# Minibinder substitutions against a DUF427 domain-containing protein

The target is a DUF427 domain-containing protein from Bradymonadales.

Target sequence: MSLHTSPSQESIWEYPTPPALEPNRRHIRVLVGRTAVADSTRTLRLVHTGHPPHYYIPPEDVRLDLLQSSSHCSFCEWKGVATYFDLRLGSTLIEAAAWTYLRPPRNFQALRDYIAFFPHKVDRCLVDHMSVSPEAQPERGGWITPDLVGPFR

Starting minibinder: MVRRLFNRVMAAGREYGRTRSPEALHALMDAVSDFEDEVEDNPTRLALRLRRQVIEALRQLAGMQD

The predicted pose of the binder on its target:
Amino acid sequence: MSLHTSPSQESIWEYPTPPALEPNRRHIRVLVGRTAVADSTRTLRLVHTGHPPHYYIPPEDVRLDLLQSSSHCSFCEWKGVATYFDLRLGSTLIEAAAWTYLRPPRNFQALRDYIAFFPHKVDRCLVDHMSVSPEAQPERGGWITPDLVGPFR
Amino acid sequence: MVRRLFNRVMAAGREYGRTRSPEALHALMDAVSDFEDEVEDNPTRLALRLRRQVIEALRQLAGMQD
């Protein structure tokens, strides 16, 4: 049948606009040193045309005791106002390591209180066994994994 | 109704810009969410124009999130 086997590939350019949330059962971990700041198999994956995914992690699966609220915010034209968390591990403070939407509009209500992390601000992010690379503009927060096809911006 | 919600976003944005307080931030969150819901429910030409103005104002105030 097939002349050769290609690995599964997922094009970020086939993602929808406006962005969509989909359930994700793959194992998400966020690591700083030896600490798993987040560890979940029940995240929501946000996909948007031309952007690598964000993974929104339920607060029950995040070490909330390590997060400190910030008064900084940003605006998403679909998800509303984002606010940020600093991450504190002992004497180490990582500013604006994560974000959340506390009051998303109705179409994005499922991600309310869920937490997403910037891959460039932590030591390692994993999707199952795949190591995540940050985007070239890492403040966009997308998680690049080897199964994704670009071009990446 | 969309004008009232737009005015609430703009007022909450000005207050957050002035104070940067948690209370002002939460008021802005609520105002933006209610406004975006109204535009989604009733996407008139006026609503879409006001949405573009909200986007520009909030970009300047806070920056954008993807």
């Amino acid at each position: 049948m097939s002349l050769h086997t290609s690995p599964s590939q997922e094009s970020i350019w086939e993602y929808p606009t406006p962005p969509a949330l989909e359930p994700n059962r793959r194992h998400i971990r966020v690591l700083v040193g030896r600490t798993a700041v987040a560890d979940s198999t029940r995240t929501l994956r946000l996909v948007h045309t031309g952007h690598p995914p964000h993974y929104y992690i339920p607060p029950e699966d995040v070490r909330l005791d390590l997060l400190q609220s910030s008064s900084h915010c940003s605006f998403c034209e679909w998800k509303g106002v984002a606010t940020y968390f600093d991450l504190r591990l002992g004497s180490t403070l990582i500013e604006a390591a994560a974000w959340t939407y506390l009051r998303p509009p109705r179409n994005f209500q499922a991600l309310r209180d869920y937490i997403a992390f910037f891959p460039h601000k932590v030591d390692r992010c994993l999707v199952d066994h795949m190591s995540v690379s940050p985007e070239a503009q890492p403040e966009r927060g997308g998680w690049i994994t080897p199964d994704l096809v670009g071009p990446f911006r | 109704m969309v004008r009232r919600l737009f005015n609430r976003v703009m007022a909450a944005g000005r207050e957050y810009g002035r104070t940067r307080s948690p209370e002002a931030l939460h008021a802005l969150m609520d105002a933006v969410s209610d406004f975006e819901d109204e535009v989604e429910d009733n996407p008139t030409r006026l609503a879409l124009r006001l949405r573009r103005q909200v986007i520009e104002a909030l970009r300047q105030l806070a920056g954008m999130q993807d």

Every structure and binding outcome described here is a computational prediction, not a measurement.

## Step 1: Ser33 to Leu

The predicted binding outcome for Ser33 to Leu, with the starting design as the baseline, is a large loss. Ser33, in binder helix 2, hydrogen-bonds to the backbone of target Arg103 and Pro104. Leucine has no hydroxyl for these bonds and only grazes that loop. Binder Val32, Glu36 and Asp37 also lose packing, although binder His26 gains a hydrogen bond to target Arg103. A position this close to the target backbone probably needs a small polar group. Ser33 stays.

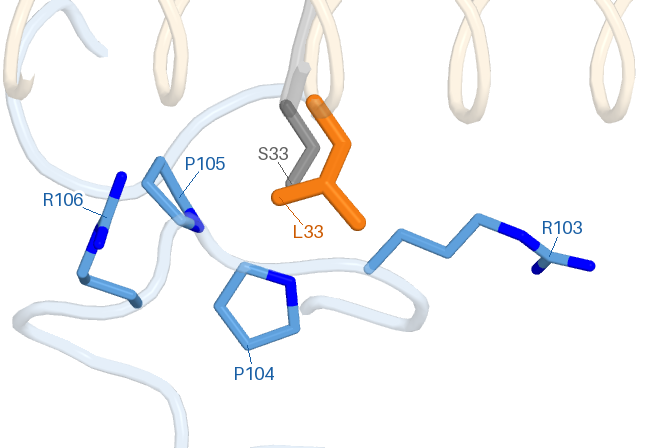
Ser33 to Leu, with the old side chain in gray, the new one in orange and target residues Arg103 through Arg106 in blue. Dashes in these pictures mark polar contacts in a single prediction; some don't hold up in repeat predictions, and the text doesn't count them.

## Step 2: Glu36 to Tyr

Given Glu36 to Tyr, predicted binding stays about level with the baseline. Glu36 in binder helix 2 rests against target Pro105. Tyrosine keeps that contact, reaches target Phe75, Glu77 and Trp78, and hydrogen-bonds to the Glu77 backbone. Meanwhile, binder Val32 comes off target Phe75 and binder Asp37 comes off target Pro105, so the ring may win its contacts at its neighbors' expense. The substitution is not kept.

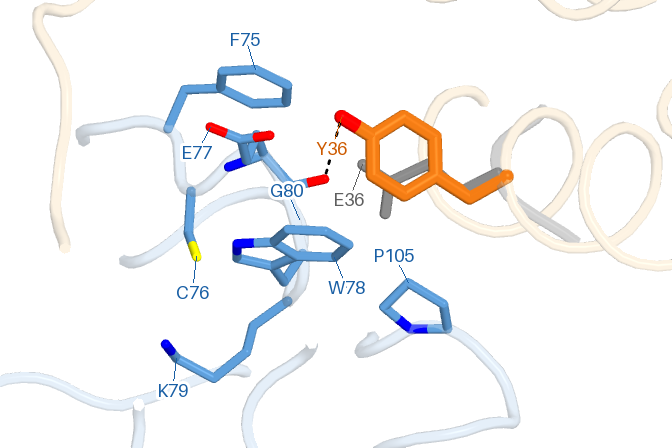
Glu36 to Tyr, with target Phe75 through Gly80 and Pro105.

## Step 3: Tyr16 to Ser

Consider Tyr16 to Ser, which is predicted to worsen binding. From binder helix 1, tyrosine lies against target Cys73 and hydrogen-bonds to the backbone of target Ser71. Serine retains a hydroxyl but makes no lasting contact, apparently because it is too short to span the gap. The baseline keeps Tyr16.

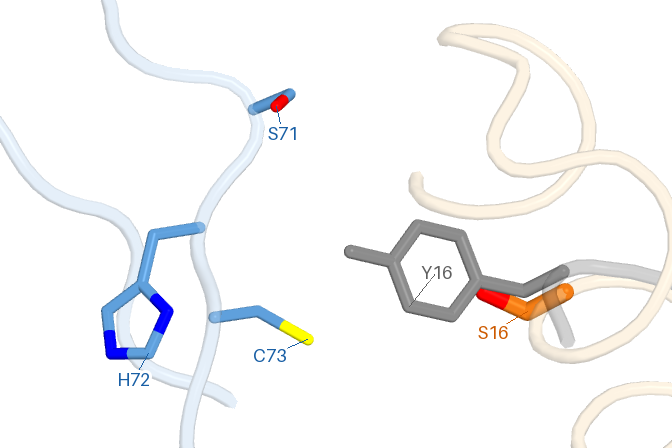
Tyr16 to Ser, with target Ser71, His72 and Cys73.

## Step 4: Leu58 to Met

Applied to the baseline, Leu58 to Met favors binding in the predictions. Both side chains pack against target Phe75 from binder helix 3, so the contacts alone do not explain the gain. One possibility is that unbranched, flexible methionine settles more comfortably against the aromatic ring. Met58 becomes part of the baseline.

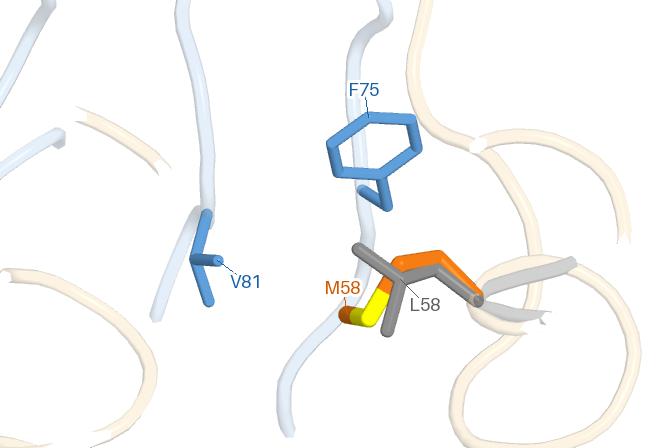
Leu58 to Met, with target Phe75 and Val81.

## Step 5: Met29 to Ile

For the Met29 to Ile variant, we'd expect binding to be on par with the baseline's. Met29 in binder helix 2 lies across target Val81, Thr83, Leu102 and Arg103. The shorter isoleucine reaches only Val81 and Arg103. Its neighbors may make up the difference: binder Leu25 now meets target Ser71 and Thr83, and the backbone of binder Asp30 hydrogen-bonds to target Arg103. Met29 is retained.

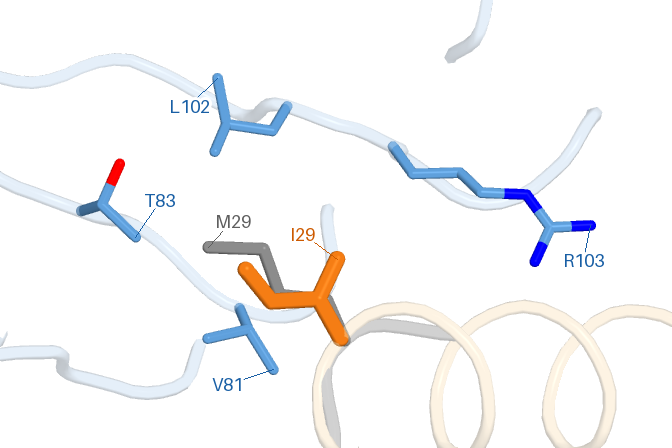
Met29 to Ile, with target Val81, Thr83, Leu102 and Arg103.

## Step 6: Gln65 to Tyr

The modelled interaction made by the Gln65 to Tyr variant loses strength against the baseline. In the binder's C-terminal loop, Gln65 pairs its backbone with that of target Phe75, touches target Cys76 and Trp99, and hydrogen-bonds to target Tyr84. Tyrosine instead lies against target Tyr84 and Ala96, with its backbone bonded to target Ser74 and Tyr84.

The surrounding tail shifts too. Binder Gly63 switches its backbone partner from target Phe75 to Cys73, and binder Met64 and Asp66 lose packing. The ring seems to draw the tail into a less favorable register, and Gln65 stays.

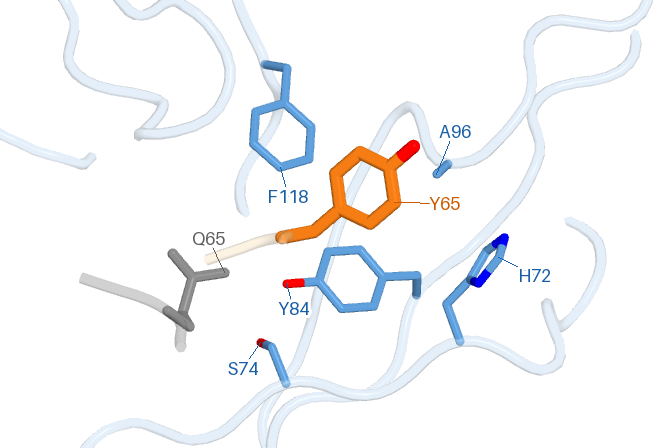
Gln65 to Tyr, with the old binder superimposed on the new pose, beside target Ser74, Tyr84 and Ala96.

## Step 7: Asp30 to Lys

Compared with the baseline, the computed binding outcome for Asp30 to Lys is a large loss. Asp30 in binder helix 2 forms a salt bridge with target Arg103. Lysine still touches the arginine but brings a positive charge next to it. Trading attraction for repulsion is the likely cause, and a new contact between binder Leu25 and target Ser71 does not offset it. Asp30 is retained.

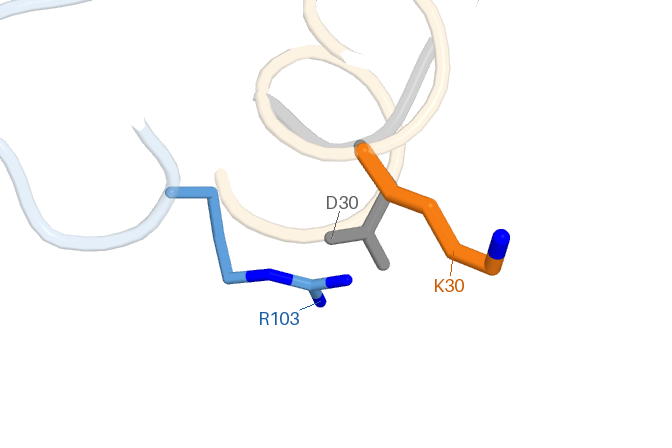
Asp30 to Lys, with target Arg103.

## Step 8: Met29 to Phe

Predicted binding to the target, given Met29 to Phe, drops sharply. Phenylalanine meets the same target residues as methionine: Val81, Thr83, Leu102 and Arg103. The losses appear elsewhere, as binder Val32 leaves target Phe75, binder Asp37 leaves target Pro105, and binder Arg51 loses its salt bridge to target Glu77. Since isoleucine is tolerated here, the likely problem is a bulky, rigid ring that disturbs how the helices sit. The baseline keeps Met29.

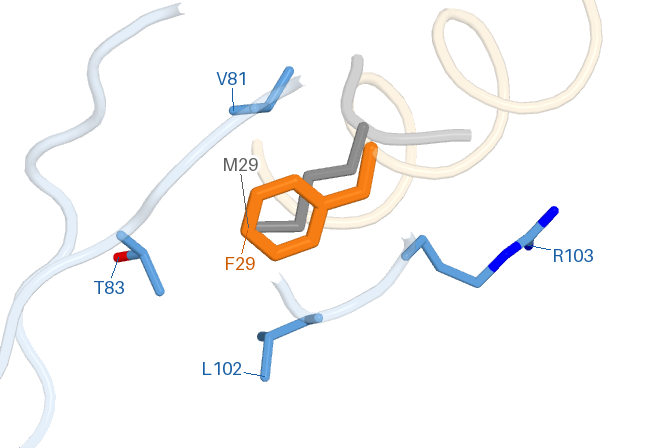
Met29 to Phe, with target Val81, Thr83, Leu102 and Arg103.

## Step 9: Asp37 to Ile

Consider Asp37 to Ile, which worsens predicted binding. Asp37 in binder helix 2 sits against target Pro105 and Arg106 and hydrogen-bonds to the Arg106 backbone. Isoleucine cannot form that bond and finds no stable contact. Binder Met29 and Ser33 also lose interactions with target Arg103, which suggests that the aspartate helps hold this whole target loop along the helix. The substitution is dropped.

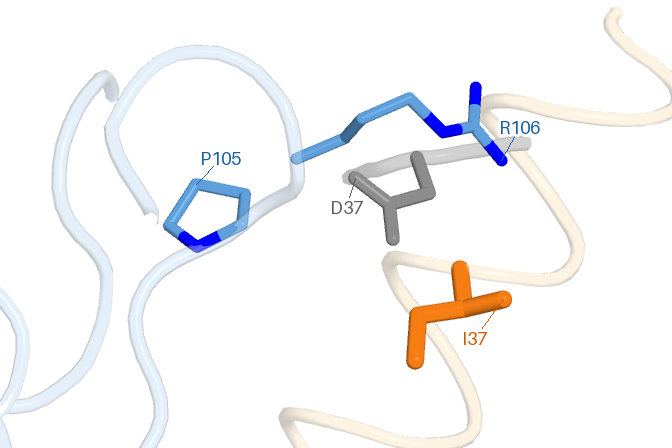
Asp37 to Ile, with target Pro105 and Arg106.

## Step 10: Glu36 to Gln

Applied to the baseline, Glu36 to Gln is predicted to favor binding. Glutamine preserves the contact with target Pro105 and adds hydrogen bonds to the backbone of target Cys76, Glu77 and Gly80. It is about the size of glutamate, but its amide can donate hydrogen bonds as well as accept them. Removing a negative charge near target Glu77 may help, though tyrosine also removes it without a gain, so the amide's fit to the backbone is the likelier explanation. Gln36 joins Met58 in the baseline.

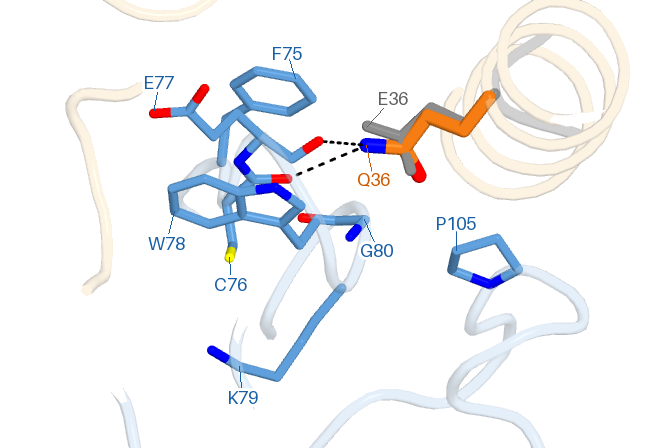
Glu36 to Gln, with target Phe75 through Gly80 and Pro105.

## Step 11: Met64 to Leu

With Met64 to Leu, we'd expect binding to be about as strong as the baseline's. Either residue packs against target Phe75 from the binder's tail. With leucine, binder Val54 also reaches Phe75, while binder Ala62 loses touch with target Ser74. The position appears to accept either aliphatic shape. Met64 stays.

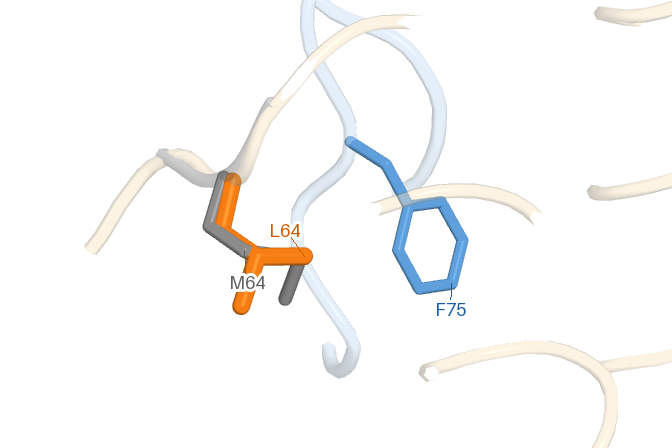
Met64 to Leu, with target Phe75.

## Step 12: Met58 to Phe

The predicted interaction made by the Met58 to Phe variant loses strength against the baseline. Binder position 58 still contacts target Phe75, now joined by binder Val54. However, the salt bridge from binder Arg51 to target Glu77 disappears, as does the contact from binder Ala62 to target Ser74. The rigid ring may nudge helix 3 out of place where methionine can adapt. The baseline keeps Met58.

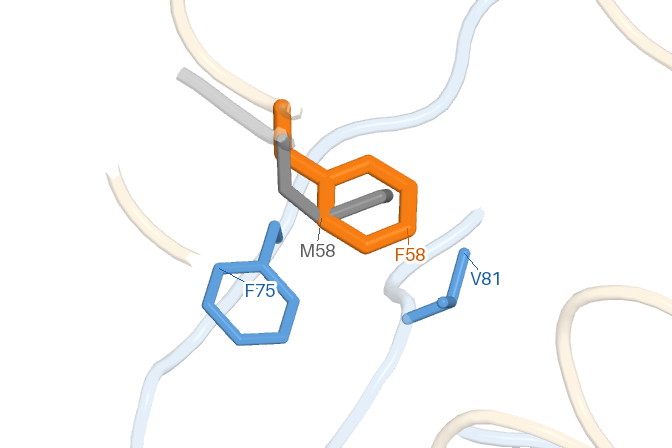
Met58 to Phe, with target Phe75 and Val81.

## Step 13: Gln65 to Asp

The predicted binding outcome for Gln65 to Asp, relative to the baseline, is a loss. In this baseline, the tail's Gln65 lies against target Ser74 and Trp99. Aspartate keeps the backbone pairing with target Phe75 and adds a hydrogen bond to target Tyr101, but gives up the packing. Binder Gln36 also loses its bond to target Gly80. A short, charged side chain seems to cover this surface less well, and Gln65 is retained.

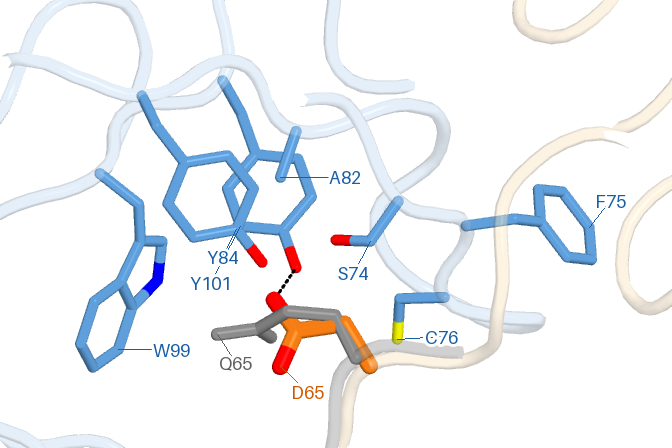
Gln65 to Asp, with target Ser74, Phe75, Trp99 and Tyr101.

## Step 14: Glu40 to Tyr

Given Glu40 to Tyr, computed binding stays roughly level. Near the end of binder helix 2, Glu40 both touches and hydrogen-bonds to target Asn107. Tyrosine keeps only the packing, while binder Asp37 gains a salt bridge with target Arg106. Either the lost bond contributes little or the new bridge compensates for it. The baseline is unchanged.

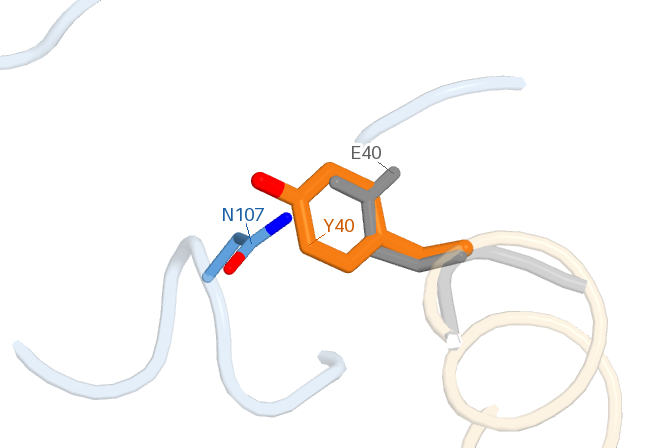
Glu40 to Tyr, with target Asn107.

## Step 15: Tyr16 to Phe

Consider Tyr16 to Phe, which tends to leave predicted binding alone. In the current baseline, binder Tyr16 rests on target Cys73 without the earlier hydrogen bond to target Ser71, and phenylalanine makes the same contact. Together with the serine result, this suggests that the ring matters more than the hydroxyl. Tyr16 stays.

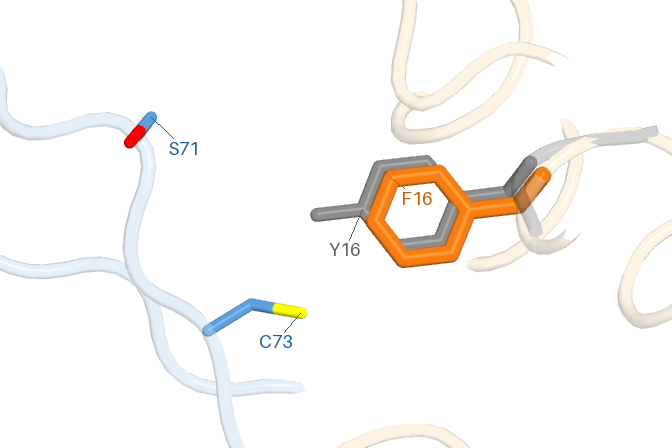
Tyr16 to Phe, with target Ser71 and Cys73.

## Step 16: Asn42 to His

Applied to the baseline, Asn42 to His is predicted to be binding-neutral. The position lies in the binder loop between helices 2 and 3, where neither side chain makes a persistent contact with the target. There is probably little to gain or lose at the interface from here. Asn42 is retained.

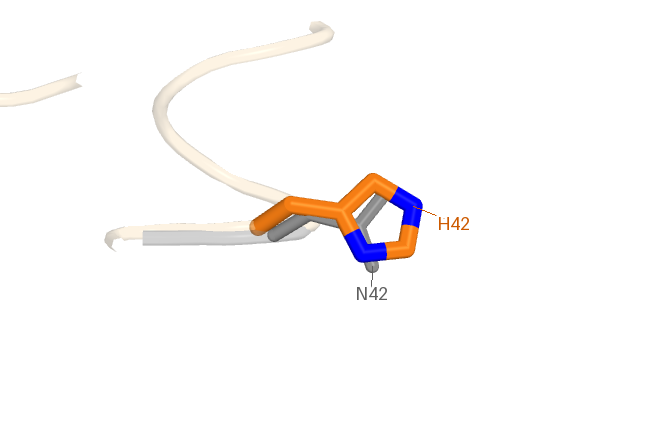
Asn42 to His, with no target residue near enough to be shown.

## Step 17: Glu40 to Asn

For the Glu40 to Asn variant, we'd expect binding to be on par with the baseline's. The shorter asparagine loses the hydrogen bond to target Asn107 and only brushes that residue and target Pro105. As with tyrosine at this position, binder Asp37 picks up a salt bridge to target Arg106, which may balance the loss. The substitution is not kept.

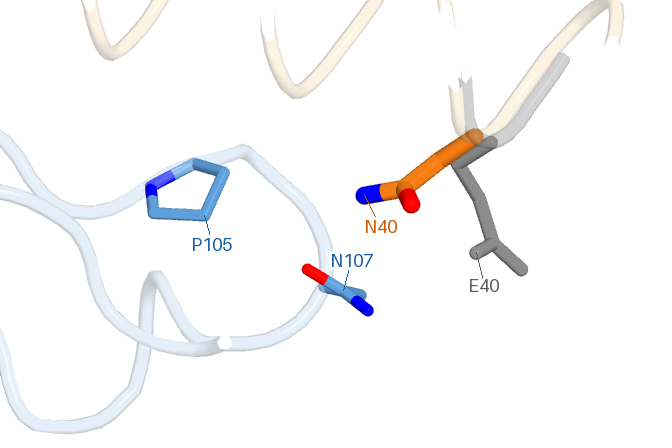
Glu40 to Asn, with target Pro105 and Asn107.

## Step 18: Val32 to Ala

The modelled interaction made by the Val32 to Ala variant loses a great deal of strength against the baseline. Val32 in binder helix 2 fits against target Phe75, Gly80 and Val81, whereas alanine reaches only Phe75. Binder Glu40 and Ala62 also lose their packing, although binder Val54 gains a contact with target Phe75. Removing valine's methyl groups probably leaves a gap in the hydrophobic center of the interface and loosens its edges. Val32 stays.

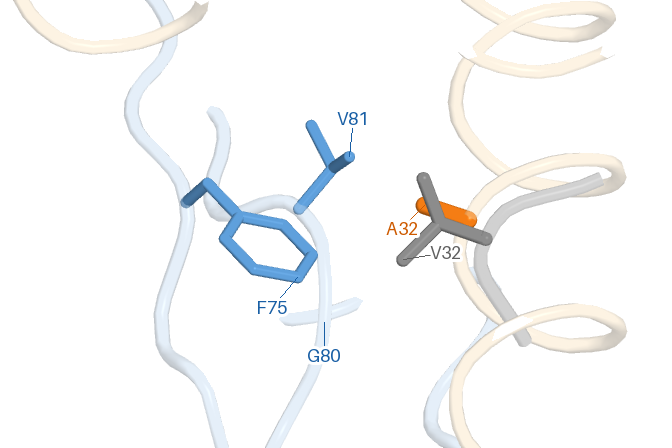
Val32 to Ala, with target Phe75, Gly80 and Val81.

## Step 19: Glu40 to Arg

The predicted binding outcome for Glu40 to Arg, set against the baseline, is a wash. Like glutamate, arginine touches and hydrogen-bonds to target Asn107, but it also brings a positive charge near target Arg106. This reversal has no evident cost, unlike the one at binder position 30, perhaps because it breaks no salt bridge and a side chain at the helix end has room to adjust. The baseline keeps Glu40.

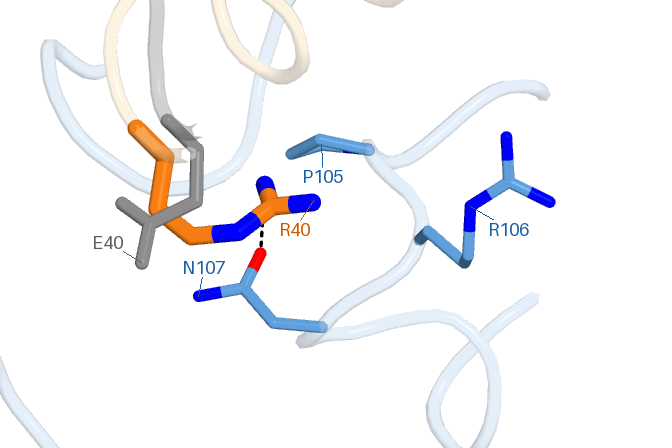
Glu40 to Arg, with target Pro105, Arg106 and Asn107.

## The resulting design

The best design overall carries Leu58 to Met and Glu36 to Gln. It is predicted to bind better than the starting minibinder, and its interface is modelled with confidence.

Final sequence: MVRRLFNRVMAAGREYGRTRSPEALHALMDAVSDFQDEVEDNPTRLALRLRRQVIEAMRQLAGMQD

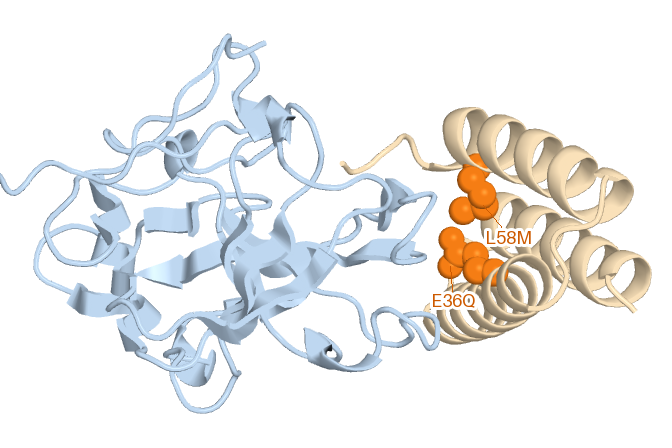
The whole final complex, with the target in pale blue, the binder in pale orange and the side chains of binder Gln36 and Met58 as orange spheres.

## What this target wants from a binder

The predictions favor closely fitted aliphatic side chains around target Phe75 and Val81: valine at binder position 32, methionine at 58, methionine or isoleucine at 29, and methionine or leucine at 64. Size appears to matter in both directions, since alanine at 32 and phenylalanine at 29 or 58 all weaken predicted binding. An aromatic ring does suit binder position 16, where tyrosine and phenylalanine both reach target Cys73.

Around that center, the predictions favor polar groups that bond to the backbone of the target's loops, namely binder Ser33, Gln36 and Asp37, along with a negative charge at binder position 30 facing target Arg103. They argue against branched hydrophobic residues at binder positions 33 and 37, and against a positive charge at 30.

In the binder's tail, Gln65 is preferred to tyrosine or aspartate, probably because it combines packing against target Trp99 with backbone pairing to target Phe75. Binder positions 40 and 42 tolerate every replacement tried, with no predicted gain from any of them.